# Antibody variants against aphid SRP9

The target was the signal recognition particle 9 kDa protein (SRP9) from Aphidomorpha. The site was a mostly helical surface that mixed charged side chains, notably lysines, with aromatic and aliphatic ones.

Target sequence: MYLKTWKEFETASYNLLLKDPTRVRCTMKYCHSESTVQLKVTDNITCLQFKTTDIQYVKKIEVFYATIMKQITSSEL

Starting antibody Fv: VH: QVQLVQSGAEVKKPGASVKVSCKAFGYTFTDYYIHWVRQAPGQGLEWVGWIYIDDGETNYAQKFQGRVTMTRDTSISTAYMELSRLRSDDTAVYYCARADGIMAPLDIWGQGTMVTVSS VL: DIQMTQSPSSVSASVGDRVTIACRASESVRVFLNWYQQRPGKAPQLLIYAADLLHSGVPSRFSGSGSGTDFTLTINSLQPEDFATYYCQQHKSYPYTFGGGTKLEIK

In silico complex, binder last:
């Protein structure tokens, strides 16, 4: 499911992480020929996706990805 | 350069209201959260709440619910915090700070606005 | 509310020393934990987010560790500009809360 705004995508991703971080996965893809960055966050039930060509989002995506991966890998509660 | 510039110091009497402004420079204002954090003289930091600039959604710490209002004017890249029914223990420096997202830290802070509440 | 307890409340140290500051949460905050530095008369500045990730431009002598309830900030080889107050902050649960601060003073 592609979400239209960054806020919707980040908020939904945060809620999946709060529910059960041990089941959450995050991937990032970059298509050079289309200058698109695509993020996917899923728990195998819900699949959240965000895609953008706006390079101003690159920094925001880097911070998000680092943060969510840290939360996932630190899910030893 | 990315920065937040706040309005000047205020002196108020108990029962009055204060409205502090926070003007953003050097980044796309609507893409960020603005948080408000206060610090009483000689004390630590206390979170007041946040506003998401694009849609105006807010979240306030329960102790301020009913007394605080956070707004913004995107045409002048400015966020506001208004605190009503002031009491002496509201005397503090009020900071605005931005966050890149709901899980993000406060990466840029304003210089602070001193609000003094005295009779 | 999640209470954040910092220790010590103050510490005296010399340039070149190694200092460790502790932060304890009243319940697990996982790694929703940030560290801020506040120099006298200045606004706080972000140092570390997600417990141990250095913010852009922060010197590598700063490091964070911990998860759950127990966190530390370590400063290796103190510099004159490091004399400040340090705050931890949790953002797992509303309201967001800060530790009481640790004032680092020159000996």
């Amino acid at each position: 499911m592609y979400l239209k705004t960054w806020k919707e995508f980040e908020t939904a991703s945060y809620n999946l992480l709060l529910k059960d971080p041990t089941r959450v996965r995050c991937t990032m893809k970059y298509c050079h020929s289309e200058s698109t960055v695509q993020l996917k966050v899923t728990d195998n039930i819900t699949c959240l996706q965000f895609k953008t060509t706006d390079i101003q989002y690159v920094k925001k995506i880097e911070v998000f990805y680092a943060t969510i991966m840290k939360q996932i890998t630190s899910s030893e509660l | 350069q990315v920065q937040l510039v706040q309005s000047g110091a205020e002196v108020k009497k108990p029962g009055a209201s204060v409205k502090v402004s926070c003007k953003a420079f050097g980044y796309t204002f609507t893409d960020y959260y603005i948080h408000w954090v206060r610090q009483a003289p000689g004390q630590g930091l206390e979170w007041v709440g946040w506003i998401y600039i694009d849609d105006g959604e807010t979240n306030y710490a329960q102790k301020f619910q009913g007394r605080v209002t956070m707004t913004r004017d995107t045409s002048i890249s400015t966020a506001y915090m208004e605190l009503s029914r002031l009491r002496s223990d509201d005397t503090a420096v009020y900071y605005c700070a931005r966050a890149d997202g709901i899980m993000a830290p406060l990466d840029i802070w304003g210089q602070g606005t001193m609000v003094t509440v005295s009779s | 509310d999640i209470q954040m307890t910092q220790s010590p409340s103050s510490v005296s140290a010399s340039v070149g020393d190694r200092v460790t500051i502790a932060c304890r949460a009243s319940e697990s905050v996982r790694v929703f934990l940030n560290w801020y530095q506040q120099r006298p008369g200045k606004a706080p500045q972000l140092l570390i987010y997600a417990a141990d990730l250095l913010h852009s431009g922060v010197p590598s002598r700063f490091s964070g560790s911990g998860s759950g309830t127990d966190f530390t900030l370590t400063i290796n080889s103190l510099q004159p500009e490091d004399f400040a107050t340090y705050y931890c902050q949790q953002h797992k649960s509303y309201p967001y809360t800060f530790g009481g601060g640790t004032k680092l003073e020159i000996k």

All structures and binding changes described here were computed, and none was measured in the lab. Antibody residues carry the prefix VH or VL and are numbered sequentially along each chain, while residues without a prefix belong to the target. Each variant was made from, and compared with, the best design so far, called the template.

1. VL A50E put an acid in CDR-L2, where the alanine had rested against K70. The variant was expected to be a comparable binder, and the template stayed as it was. The glutamate lay against T67 and hydrogen-bonded to Q71, and VH M103 reached T67, but VL V31 lost its backbone hydrogen bond to Q71. Gains and losses may have cancelled.

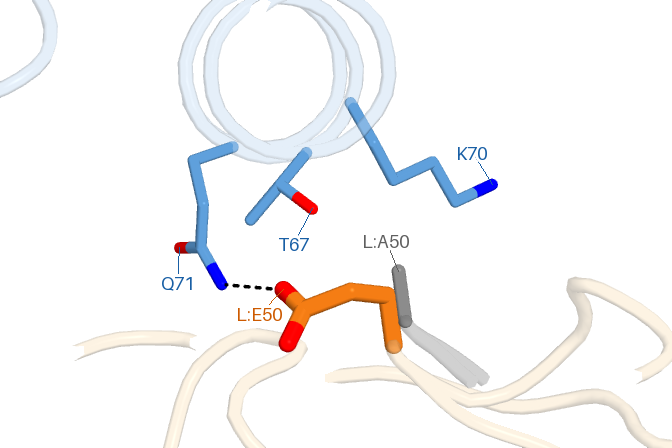
VL A50E with T67, K70 and Q71, showing the old side chain in gray, the new one in orange and target residues in blue. Dashes in these pictures mark polar contacts in a single prediction; the description keeps to bonds found in a majority of the models.

2. VL D52Y replaced a CDR-L2 aspartate that formed a salt bridge with K70. A weaker binder was expected. The tyrosine could not be placed reliably, but losing the negative charge beside the lysine was a plausible cause.

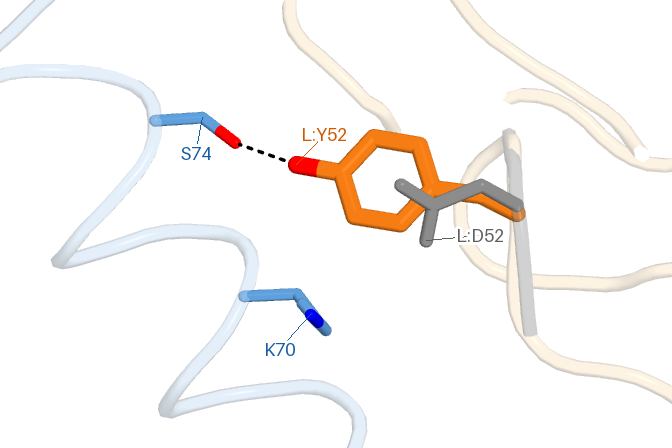
VL D52Y with target residues K70 and S74.

3. VL V31Y enlarged a CDR-L1 valine that touched K70, Q71 and S74 and made a backbone hydrogen bond to Q71. This variant was expected to bind about as well as the template and was not kept. Tyrosine preserved those contacts, although VH I102 lost its packing against Y14. The position seemed tolerant, perhaps because a backbone bond needs no particular side chain.

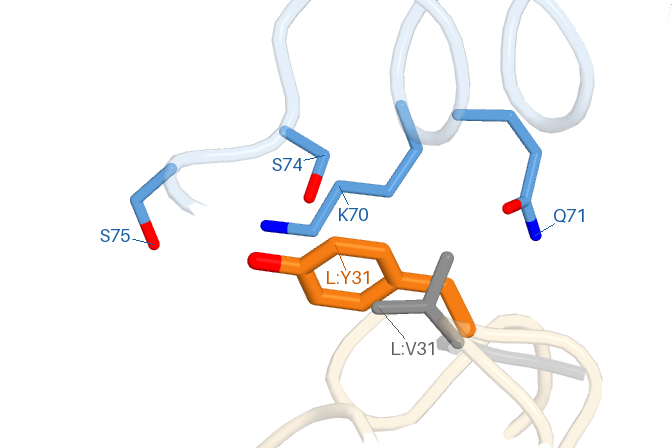
VL V31Y with target residues K70, Q71, S74 and S75.

4. VH Y52E exchanged a CDR-H2 tyrosine lying against K7 for glutamate. The result was expected to be a much weaker binder, and the new side chain's position was uncertain. K7 already had salt bridges with VH D55 and VH E57, so another acid may have crowded like charges together while removing the ring that supported the lysine.

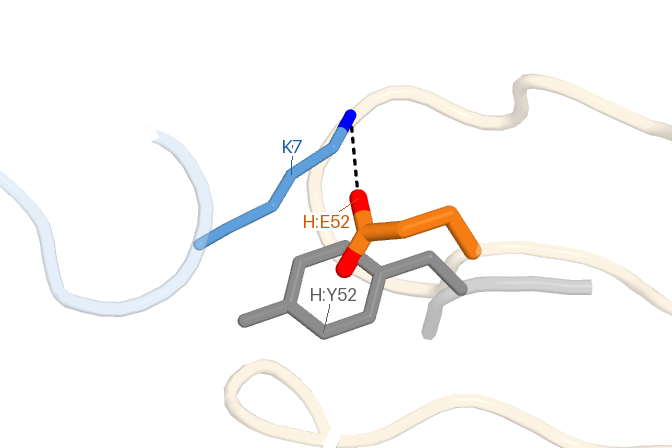
VH Y52E with target residue K7.

5. VL A50Y put an aromatic ring in place of the small CDR-L2 alanine next to K70. The prediction was for a much weaker binder, with no dependable placement of the tyrosine. Since flexible glutamate had been tolerated here, the trouble was probably the ring's rigid bulk.

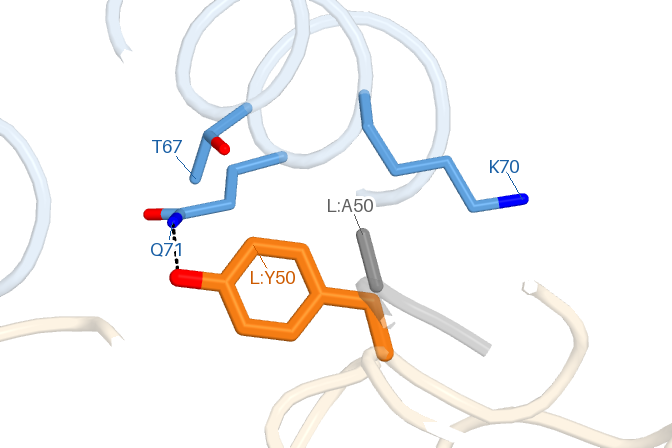
VL A50Y with target residues T67, K70 and Q71.

6. VH M103N introduced a short amide in CDR-H3, where methionine had nestled against Y14 and F64. It was expected to be a weaker binder. The asparagine's contacts were unresolved, but a short polar group would likely suit this aromatic patch less than a long, hydrophobic one.

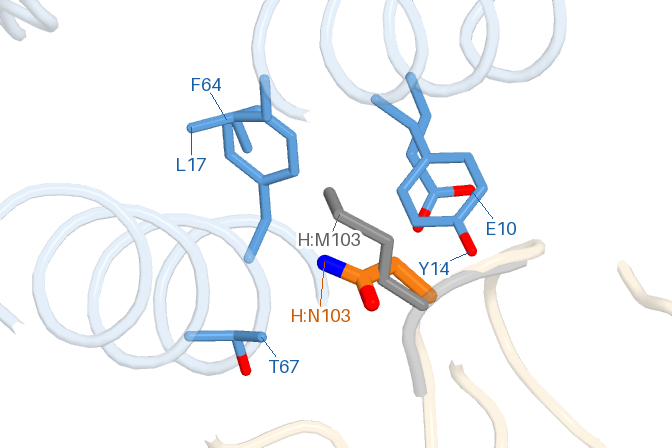
VH M103N with target residues E10, Y14, L17, F64 and T67.

7. VH D55N neutralized a CDR-H2 aspartate that made a salt bridge with K7. The expectation was a weaker binder. Where the asparagine sat was unclear, but because the two side chains are so alike in shape, the missing charge was the likely reason.

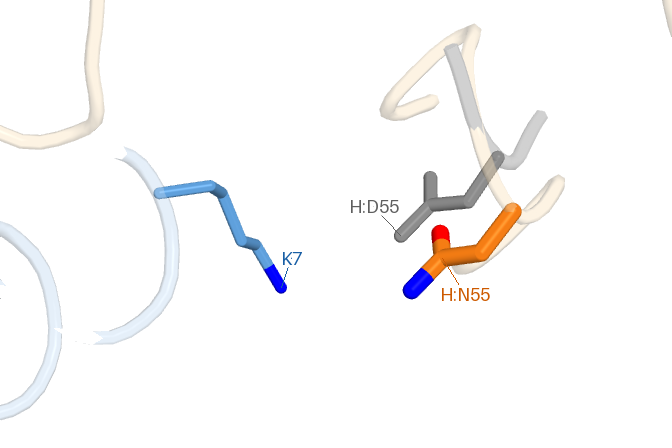
VH D55N with target residue K7.

8. VL F32V shrank a CDR-L1 phenylalanine that packed against Y14, L18 and Q71. The variant was expected to be a weaker binder. Valine reached only Q71, while VL R30 lost its hydrogen bond to the L18 backbone and VL V31 lost its backbone bond to Q71. The ring apparently bridged the target's helices and helped position its own loop.

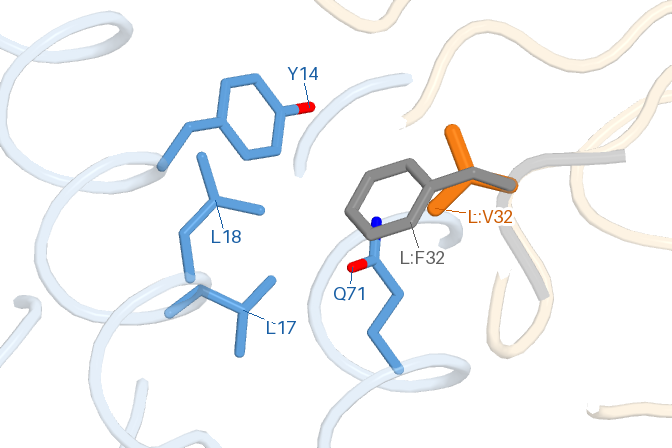
VL F32V with target residues Y14, L17, L18 and Q71.

9. VH M103D substituted aspartate for the CDR-H3 methionine that contacted Y14 and F64. A much weaker binder was expected, a larger drop than with asparagine. No reliable pose emerged, but a negative charge on a hydrophobic patch, close to E10, probably added to the cost of lost packing.

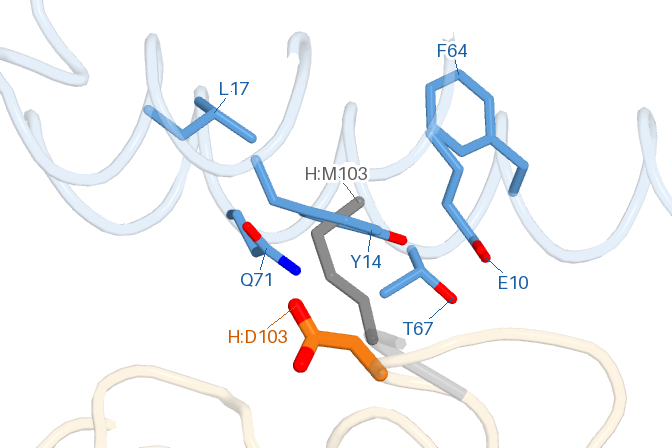
VH M103D with target residues including E10, Y14 and F64.

10. VL R30G removed a CDR-L1 arginine that hydrogen-bonded to the backbone of L17 and L18 and leaned on P21. This variant was expected to be a stronger binder and became the template. Glycine only grazed Q71, and VL V31 lost contact with S74, but VL F32 gained packing against T67 and VL K92 against L18. Removing the long side chain, or freeing the backbone, may have let these neighbors settle more favorably.

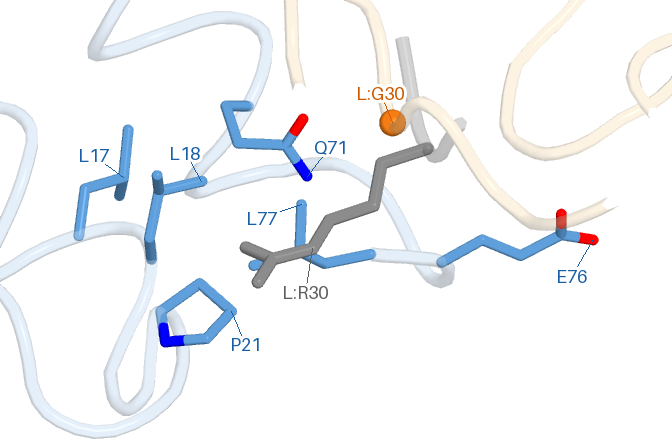
VL R30G with target residues including L17, L18, P21 and Q71.

11. VH L106I swapped leucine for its isomer at a CDR-H3 position with no persistent target contact. Expected to be a stronger binder, it joined VL R30G in the template. Isoleucine made no lasting contact either, but VH M103 gained packing against E10. The effect was presumably indirect, perhaps through the shape of the loop.

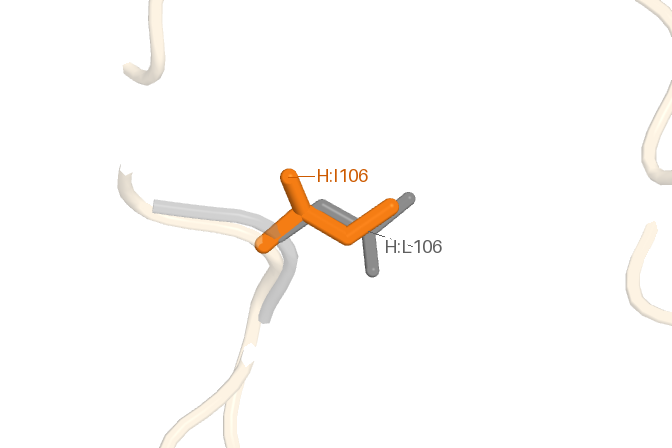
VH L106I, with no target residue close enough to be drawn.

12. VH A104R placed a long, positive side chain in CDR-H3, where alanine had only brushed E10 and V63. It was expected to be a much weaker binder. Arginine packed against V63 and T67 and hydrogen-bonded to T67, and further packing appeared elsewhere. However, VH D100 lost its packing and backbone hydrogen bond with K60, and VH T28 lost its hydrogen bond to Q56. Accommodating arginine may have displaced interactions worth more than those it added.

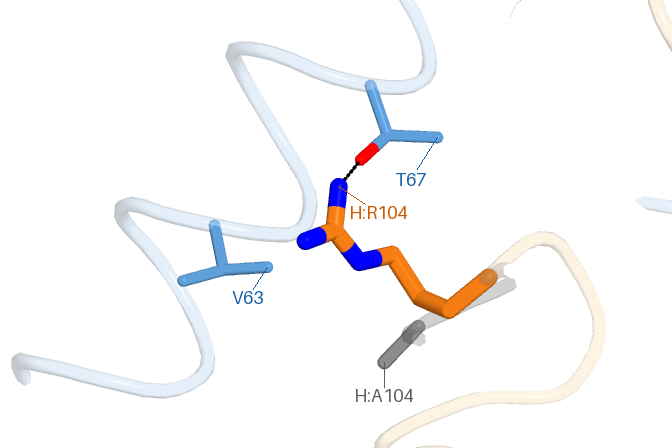
VH A104R with target residues V63 and T67.

13. VL K92G removed the side chain of a CDR-L3 lysine that touched L18 and made a backbone hydrogen bond to Y14. A weaker binder was predicted. Glycine kept only glancing contact with both, and VL F32 lost packing against L17 and Q71, although VH M103 reached L17. The lysine probably supplied packing and helped hold the backbone in place.

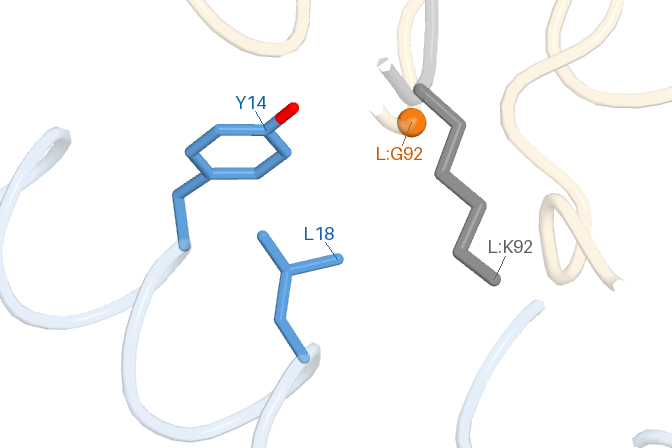
VL K92G with target residues Y14 and L18.

14. VH A104S added a hydroxyl to the CDR-H3 alanine that lightly touched E10 and V63. The variant was expected to be a stronger binder and became the template. Serine made the same faint contacts, while VH M103 lost packing against T67 and VL H91 lost a backbone hydrogen bond to Y14. The contacts did not explain the gain.

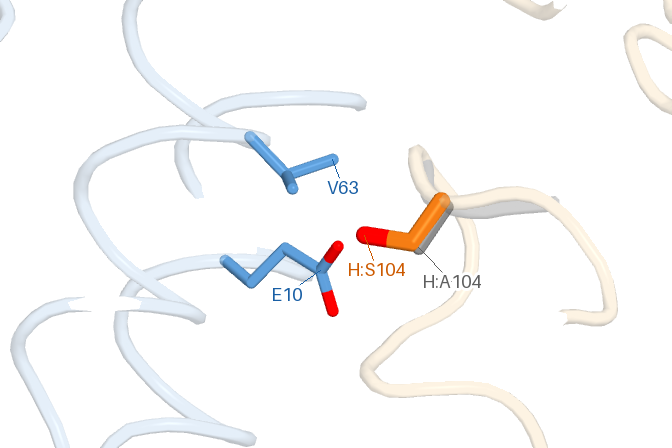
VH A104S with target residues E10 and V63.

15. VL G30R restored arginine in CDR-L1, where glycine lay just within reach of Q71, E76 and L77. The reversal was expected to be a much weaker binder and was not kept. Arginine again bonded to the L17 backbone and touched P21. VH M103 gained L17 and VL A50 gained K70, but VH M103 lost I68 and VL F32 lost L17 and T67. As the earlier comparison suggested, arginine seemed to make its contacts at the expense of its neighbors' packing.

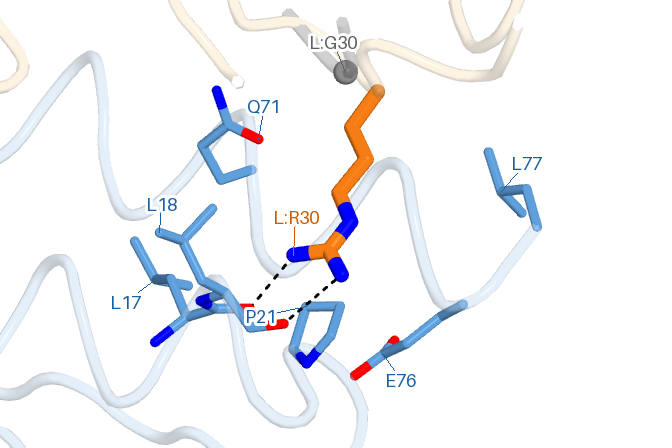
VL G30R with target residues including L17, L18, P21 and Q71.

The best design was variant 14, which carried VL R30G and VH A104S/L106I. It was expected to be a much stronger binder than the starting antibody, and its interface was modelled with confidence.

Final sequences: VH: QVQLVQSGAEVKKPGASVKVSCKAFGYTFTDYYIHWVRQAPGQGLEWVGWIYIDDGETNYAQKFQGRVTMTRDTSISTAYMELSRLRSDDTAVYYCARADGIMSPIDIWGQGTMVTVSS VL: DIQMTQSPSSVSASVGDRVTIACRASESVGVFLNWYQQRPGKAPQLLIYAADLLHSGVPSRFSGSGSGTDFTLTINSLQPEDFATYYCQQHKSYPYTFGGGTKLEIK

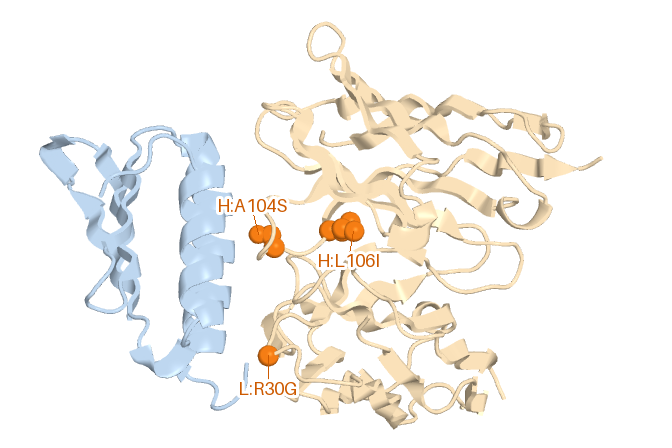
The final complex, with the target in pale blue, the antibody in pale orange and side chains that differ from the start as orange spheres.

The predictions favored a hydrophobic center with acidic partners for the surrounding lysines. In the final model, VH M103 packed against E10, Y14, F64 and I68, VH I102 against E10 and Y14, and VL F32 against Y14, L17, T67, Q71 and L77. A long nonpolar side chain was preferred at VH 103, an aromatic ring at VL 32, and lysine over glycine at VL 92. Around this center, K7 was held by the ring of VH Y52 and the acids VH D55 and VH E57, while K70 paired with VL D52. K60 made backbone hydrogen bonds with VH D31 and VH D100, neither of which was varied.

Small residues were favored beside the main contacts, namely glycine at VL 30 and serine at VH 104, and isoleucine was preferred away from the interface at VH 106. VL 31 accepted tyrosine and VL 50 accepted glutamate, without predicted benefit. The predictions argued against short polar residues at VH 103, an acid at VH 52, removing the charge at VH 55 or VL 52, tyrosine at VL 50, and arginine at VL 30 or VH 104, even though it made contacts of its own.